Substitutions in a minibinder against an ankyrin repeat protein

The target is an ankyrin repeat domain-containing protein from Enterobacterales.

Target sequence: MKTLTDILKTKNTIEIEKFINENHVLEEDFYIDEVANIFHVVLLTKQYKSYEVARMLTKYFDINKQDKAGKTVLFYAVLMGNTEAVKFFISAGGDVSIKDNQGRKAADQITLLDLQNASSMSRVLLSAEK

Starting binder sequence: SLMTAEEVRQEMRLINYFTREGPPSYRLFYSALTDFIEQLRELIENFDPAVELEPGGFTLEELKAVLAMVEAIAEKTRKKVEEEEEAAQ

This is the structural model for those sequences.
Amino acid sequence: MKTLTDILKTKNTIEIEKFINENHVLEEDFYIDEVANIFHVVLLTKQYKSYEVARMLTKYFDINKQDKAGKTVLFYAVLMGNTEAVKFFISAGGDVSIKDNQGRKAADQITLLDLQNASSMSRVLLSAEK
Amino acid sequence: SLMTAEEVRQEMRLINYFTREGPPSYRLFYSALTDFIEQLRELIENFDPAVELEPGGFTLEELKAVLAMVEAIAEKTRKKVEEEEEAAQ
């Protein structure tokens, strides 16, 4: 049986959305390992660069869903220094203020970055916090 | 398309974090590792020496070393996934 993860590998927005609609997919039905959500897959497979697929997924899934550690996809995107992904997820409704189970926000991960990446990331995150 | 040097570094930051802190899911981590391995192999196969001159660039030998390290992490992660699947039966 095909899973949403399997169909996502096709990178075909029409087939993916058809799968979601035909299977009456709810957000709870697509937690990978009960501890991660689909947007962690989007980040890791770089599907955010394919705006069509990633944007369509925001219609069905909560981009702010936290994993078992309380971390959102934005937390991991900042940790990676991936400003392109951070900009995308913010534009898609990602909330930069969400704290993980240790009370840490995505912005706190800037300390893991070199000076150039930290500067670029800081500008992106500060503009989103208002 | 081929990963940039910065994308390789971004993936390595995440992998190092998960290796140290543990991933939220070993199945998801393993899937990410195998995808990254495929992309690293493609980058090595199509290596352009001009990349070495870019900020944060890698030499071909550095990329091969990264691939070897990621392959080792993936093998350990695969075993962890198998252990979890067996325990769940």

All structures and binding outcomes here are computed predictions, and none has been tested by experiment.

The first mutant combines p.Arg13Val in helix 1 of the binder with p.Arg27Lys in helix 2, and it comes out behind the starting design in the prediction. Arg13 hydrogen-bonds to the backbone of target Met80 and lies against Met80 and Leu113, whereas valine, with no side-chain donor, meets only target Leu79. Lys27 keeps the positive charge but loses the salt bridge to target Asp33. Either loss could be responsible.

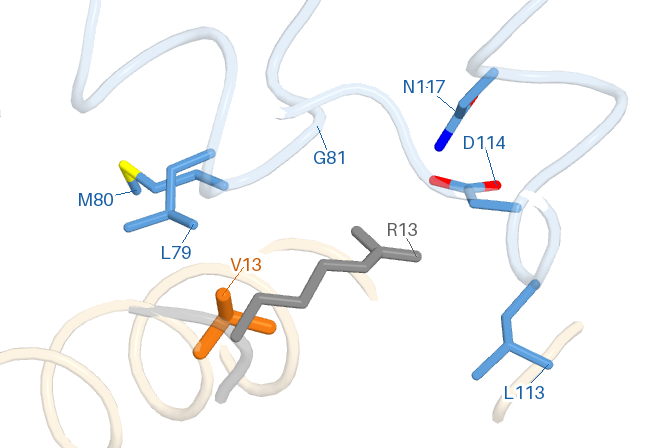
Close-up of p.Arg13Val, with the old side chain in gray, the new one in orange and target residues, including Leu79, Met80 and Leu113, in blue. In every panel, a dashed line is a polar contact in that particular model; a bond that most other predictions lack is treated as absent in the text.

On its own, p.Leu14Ala in helix 1 is predicted to diminish binding. Leu14 rests on a hydrophobic patch formed by target Leu44, Tyr76 and Met80, and alanine reaches only Met80. With the neighboring side chains as they are, a methyl group probably covers too little of this patch.

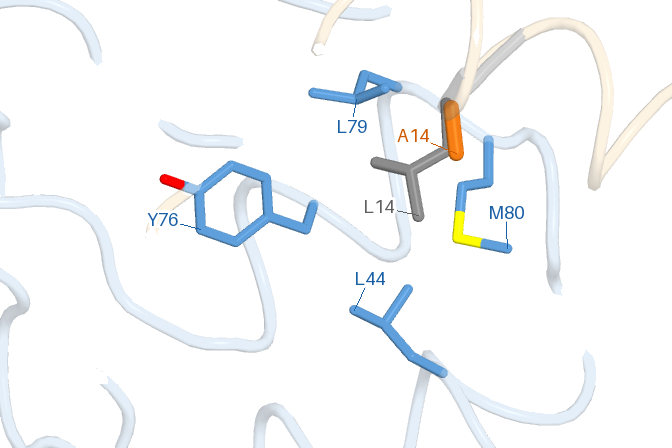
The p.Leu14Ala substitution beside target Leu44, Tyr76, Leu79 and Met80.

Pairing p.Glu11Lys in helix 1 with p.Glu54Gln in a loop leaves predicted binding about the same. The charge reversal removes the salt bridge from Glu11 to target Lys46, and the lysine only grazes the target. Position 54 has no stable contact in either form. The bridge seems dispensable, although a new hydrogen bond from the backbone of binder Ser1 to target Lys46 may offset its loss.

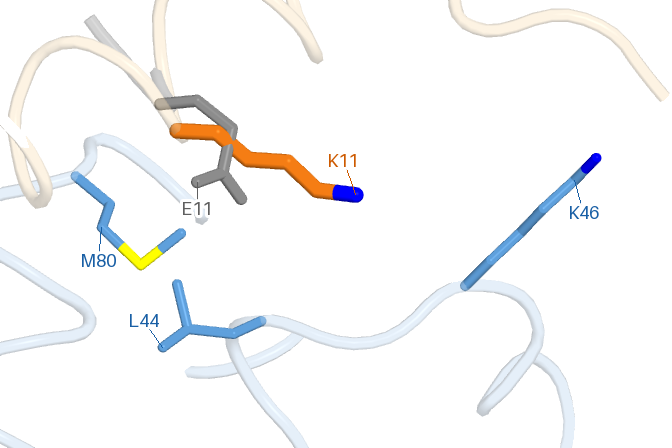
The p.Glu11Lys substitution with target Leu44, Lys46 and Met80.

With p.Arg9Gln in helix 1 and p.Gln39Pro in helix 2, the prediction is essentially unchanged. Neither residue at position 9 engages the target steadily, and position 39 gives up only a faint contact with target Lys46. Proline often disturbs a helix, but no net cost shows here.

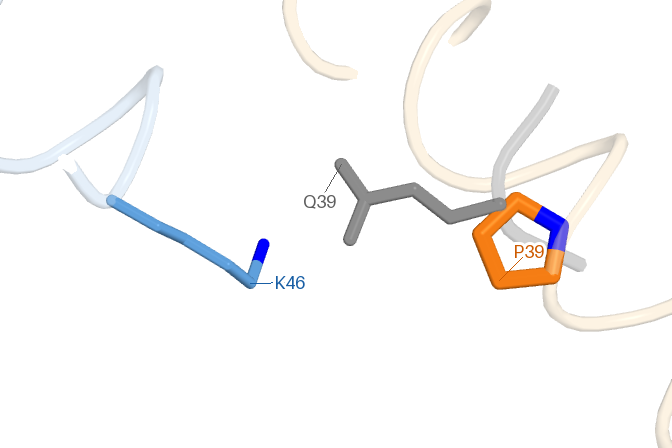
The p.Gln39Pro substitution near target Lys46.

The mutant carrying p.Arg13Ala and p.Arg27Val is less likely to bind, by the model. Ala13 loses the hydrogen bond to the target's Met80 backbone and merely brushes Leu79 and Met80. Val27 still touches target Asp33 but has no charge for a salt bridge. Both arginines again change together, so their contributions cannot be separated.

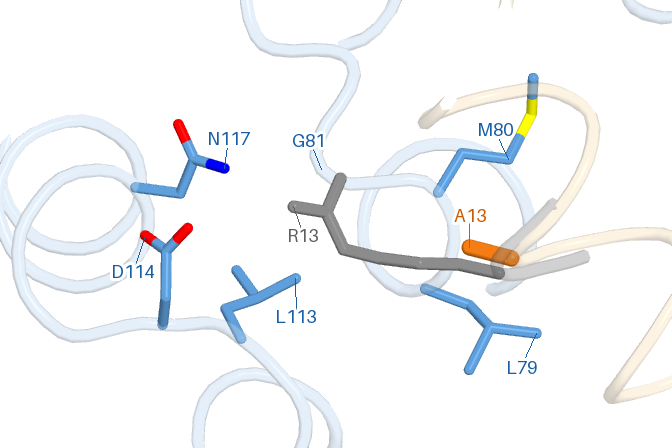
The p.Arg13Ala substitution among target residues including Leu79, Met80 and Leu113.

The single substitution p.Ser31Leu, in helix 2, is predicted to boost binding. Serine has no lasting contact there, while leucine reaches target Thr5, and binder Leu28 gains a contact with target His40. The larger nonpolar side chain plausibly extends the surface that helix 2 buries. This mutant becomes the best design so far, and Leu31 is carried forward.

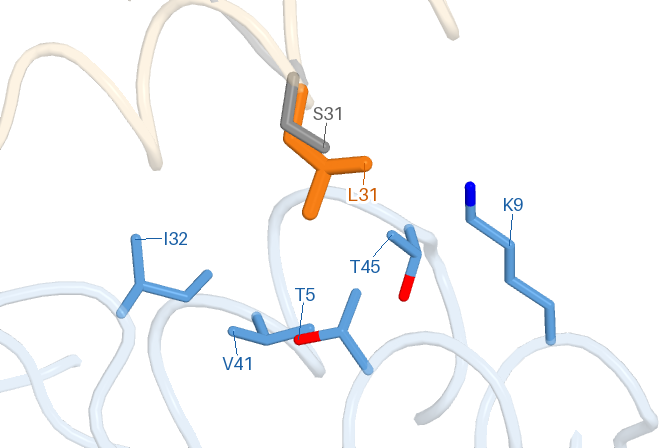
The p.Ser31Leu substitution with target Thr5, Lys9, Ile32, Val41 and Thr45.

Adding p.Leu14Ala and p.Gln39Ala to that design is computed to be unfavorable. Leu14 here touches target Tyr76 and Met80, and alanine retains only Met80, while Ala39 drops a marginal contact with target Lys46. New contacts from binder Phe18 to target Leu44 and from binder Pro24 to target Tyr76 do not make up the difference. Position 14 is the likelier cause, given its earlier result alone.

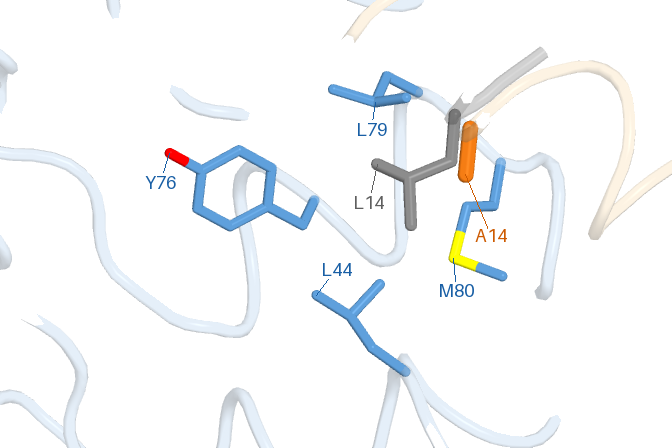
The p.Leu14Ala substitution facing target Leu44, Tyr76, Leu79 and Met80.

When p.Arg13Phe is combined with p.Pro24Trp, in the loop between helices 1 and 2, predicted binding is far weaker. Beforehand, Arg13 bonds to the backbone of target Met80 and Pro24 sits against target Asp67. The mutant cannot be placed reliably on the target, so there are no new contacts to interpret. Losing the hydrogen bond and putting a bulky ring in place of a compact, rigid proline could both contribute.

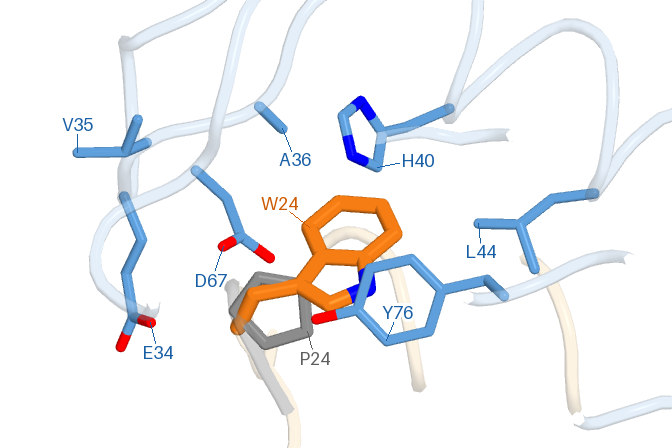
The p.Pro24Trp substitution with target residues including Val35, His40, Asp67 and Tyr76.

A mutant with p.Gln10Thr in helix 1 and p.Pro24Tyr comes out far behind in the prediction. Gln10 normally lies along target Met80, Gly81 and Asn82 and hydrogen-bonds to Asn82, a reach that the shorter threonine may lack. Once more the model finds no dependable binding arrangement. Two large setbacks involving an aromatic residue at position 24 cast suspicion on that change, though neither isolates it.

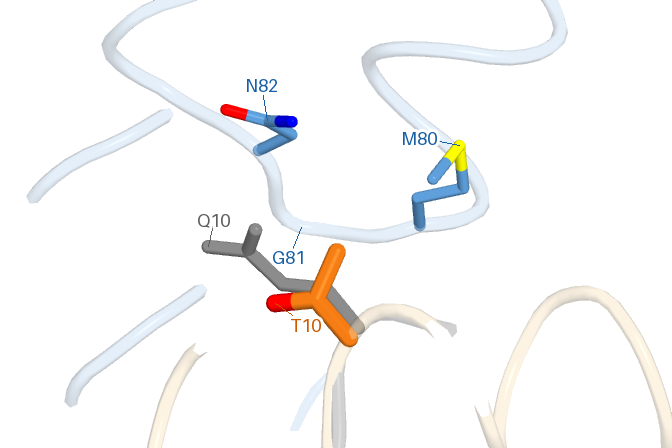
The p.Gln10Thr substitution beside target Met80, Gly81 and Asn82.

Together, p.Gln10Asn and p.Arg13Ile make the design much less likely to bind, by the model. They replace two neighbors on helix 1 that hydrogen-bond to target Asn82 and the Met80 backbone, respectively. The mutant's placement is too uncertain to assign contacts. Asparagine is shorter than glutamine and the isoleucine side chain cannot donate a hydrogen bond, so both attachments may fail at once.

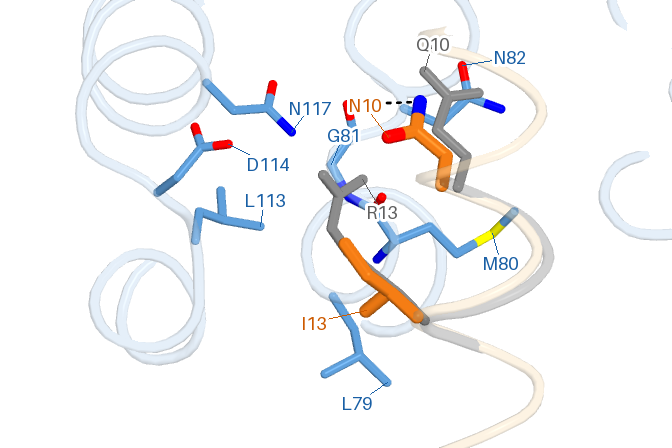
The p.Gln10Asn and p.Arg13Ile substitutions with target residues including Met80, Gly81, Asn82 and Leu113.

The helix 1 pair p.Glu6Arg and p.Gln10Met comes out level with the best design so far in the prediction. Met10 loses the hydrogen bond to target Asn82 but still covers Met80, Gly81 and Asn82. Glu6 only skims target Asn117, whereas Arg6 hydrogen-bonds to the backbone of target Gly81. Binder Asp35 also gains a salt bridge to target Lys46. Length may matter more than polarity at position 10, or the new bonds may compensate.

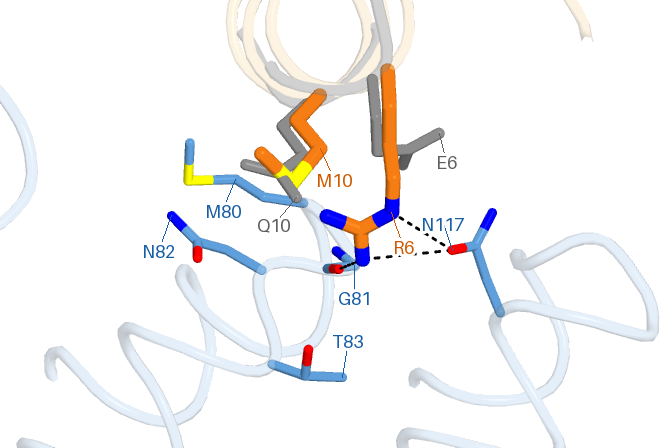
The p.Gln10Met and p.Glu6Arg substitutions near target Met80, Gly81, Asn82 and Asn117.

In helix 2, p.Arg27Ile with p.Asp35Tyr is computed to be neutral. Ile27 trades the salt bridge to target Asp33 for close contact with Ile32 and Asp33. Asp35 hardly reaches target Leu44, but tyrosine spreads over Leu44, Thr45 and Lys46 and hydrogen-bonds to the Thr45 backbone. A gain and a loss may cancel, or both may be minor. Neither substitution is kept.

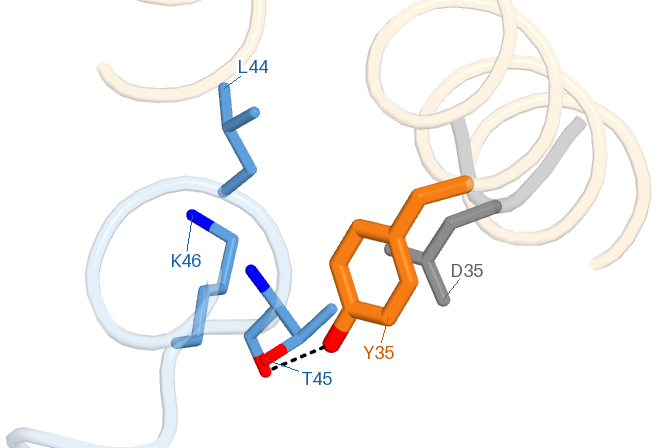
The p.Asp35Tyr substitution with target Leu44, Thr45 and Lys46.

For p.Glu6Gln with p.Arg13Ala, predicted binding is weaker. Position 6 keeps the same glancing contact with target Asn117, while Ala13 loses the hydrogen bond to target Met80 and the close fit against Met80 and Leu113. Because so little changes at position 6, this is the clearest suggestion that Arg13 matters in its own right.

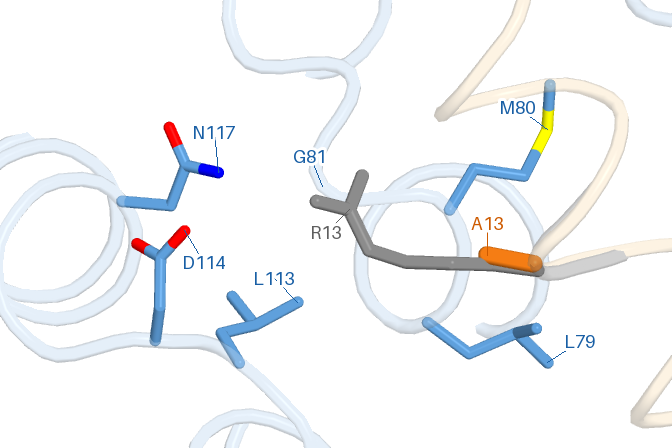
The p.Arg13Ala substitution beside target residues including Met80, Leu113 and Asp114.

Introducing p.Ala32Met in helix 2 makes no appreciable difference to predicted binding. Alanine already touches target Leu44, and the longer methionine finds no additional partner. Nearby, binder Leu31 gains target Thr45 while binder Leu28 loses target His40. The site appears to accept extra bulk without rewarding it, and Ala32 stays.

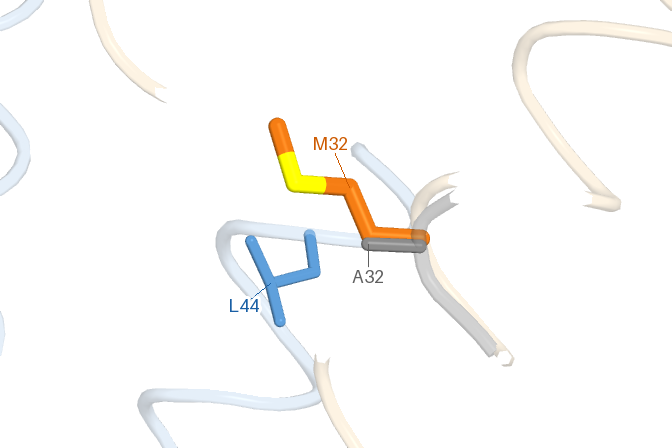
The p.Ala32Met substitution next to target Leu44.

The p.Leu14Val mutant falls behind the best design so far in the prediction. Valine touches target Leu44 and Met80 where leucine touches Tyr76 and Met80, and binder Gln10 loses its contact with target Gly81. Being hydrophobic is evidently not enough in this setting. Valine's shorter, beta-branched shape may fit the patch less well, and it is also less suited to a helix.

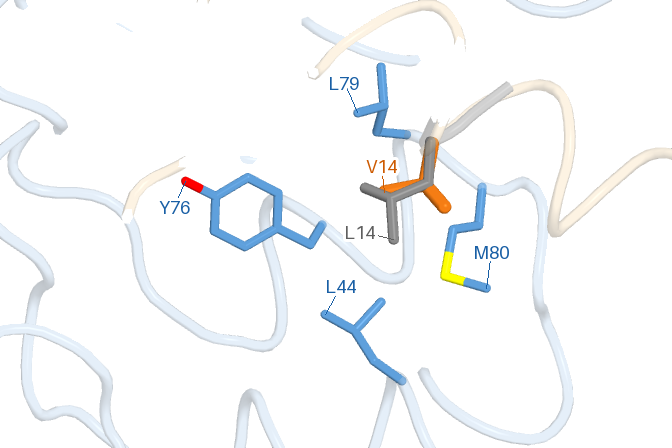
The p.Leu14Val substitution with target Leu44, Tyr76, Leu79 and Met80.

Combining p.Glu11Tyr in helix 1 with p.Ala65Glu in helix 4 is computed to be favorable. Tyr11 gives up the salt bridge to target Lys46, but it lies against that lysine and hydrogen-bonds to the backbone of target Leu44. Binder Glu7 takes over the bridge, and binder Leu31 gains target Thr45. Position 65 has no steady contact before or after, which makes tyrosine the likelier contributor, though it is not tested alone. Both substitutions join the best design so far.

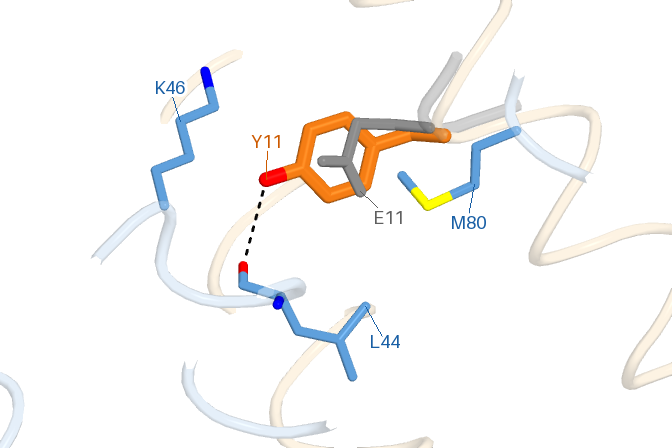
The p.Glu11Tyr substitution beside target Leu44, Lys46 and Met80.

On this background, p.Arg27Asn leaves predicted binding about where it is. Arg27 now makes only a fleeting contact with target Asp33, and asparagine settles against the same residue. With no salt bridge left to lose, the positive charge seems unnecessary. The substitution is not carried forward.

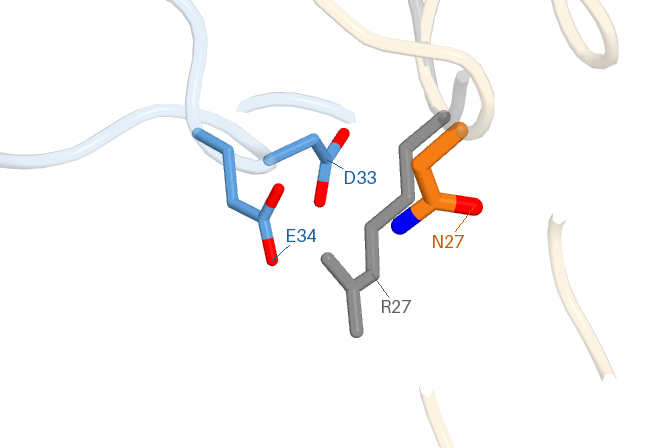
The p.Arg27Asn substitution near target Asp33 and Glu34.

The mutant with p.Leu14Ala in helix 1 and p.Val66Lys in helix 4 comes out ahead in the prediction, and both substitutions are kept. Alanine retains target Met80 but loses Leu44, and position 66 has no stable contact either way. Binder Tyr17 gains target Tyr76, and binder Leu31 gains target Tyr48. Binder Arg13 moves from target Leu113 to Leu115 and loses a salt bridge to Asp114.

Ala14 is unfavorable in two earlier mutants, and its own contacts do not explain the reversal. With Tyr11 one helical turn away, a small residue may let the binder settle differently, or Lys66 may act through the binder's fold. This pair cannot distinguish the two explanations.

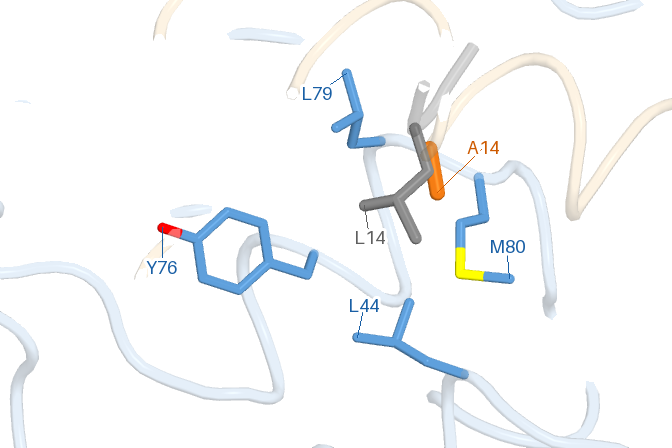
The p.Leu14Ala substitution shown against target Leu44, Tyr76, Leu79 and Met80.

The best design overall carries p.Glu11Tyr, p.Leu14Ala, p.Ser31Leu, p.Ala65Glu and p.Val66Lys. Its predicted binding is far stronger than that of the starting design, and its interface is modelled with confidence.

Final binder sequence: SLMTAEEVRQYMRAINYFTREGPPSYRLFYLALTDFIEQLRELIENFDPAVELEPGGFTLEELKEKLAMVEAIAEKTRKKVEEEEEAAQ

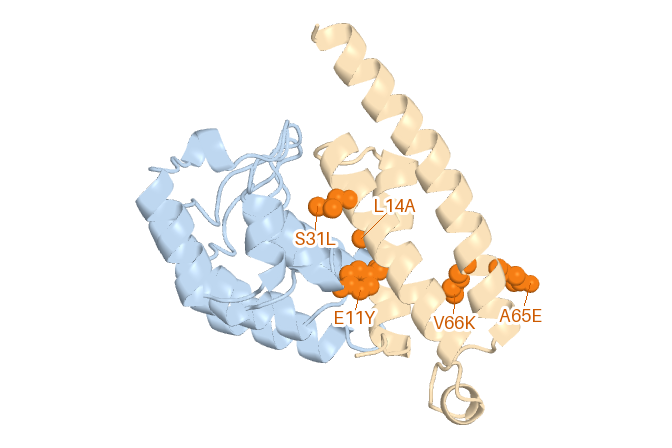
The whole final complex, with the target in pale blue, the binder in pale orange and the side chains that differ from the start as orange spheres.

The predictions favor a binder that covers the target's hydrophobic surface at Leu44, Tyr76, Leu79 and Met80 and makes hydrogen bonds around it. On binder helix 1, the aromatic residues Tyr11, Tyr17 and Phe18 supply much of that cover. Arg13 bonds to the target's Met80 backbone, and every mutant replacing it comes out behind, though always with a second substitution. Position 10 appears to suit a long side chain such as glutamine or methionine, and the acidic Glu7 pairs with target Lys46. Position 14 depends on context: leucine is preferred to alanine or valine in the designs with Glu11, while alanine features in the best design, alongside Tyr11, Glu65 and Lys66.

In the binder's loop, Pro24 rests against target Tyr76 and Ser25 hydrogen-bonds to target Asp33. On helix 2, the favored design has nonpolar residues at 28, 31 and 32, which together meet target His40, Val41, Leu44, Thr45 and Tyr48. Leu31 is the one predicted gain shown by a substitution alone. Binder Asp35 adds hydrogen bonds to target Lys46 and Gln47, while position 27 tolerates asparagine and position 32 methionine.

The predictions argue against removing Arg13 and, less certainly because those substitutions come in pairs that yield no reliable structure, against shortening residue 10 or placing a large aromatic ring at position 24.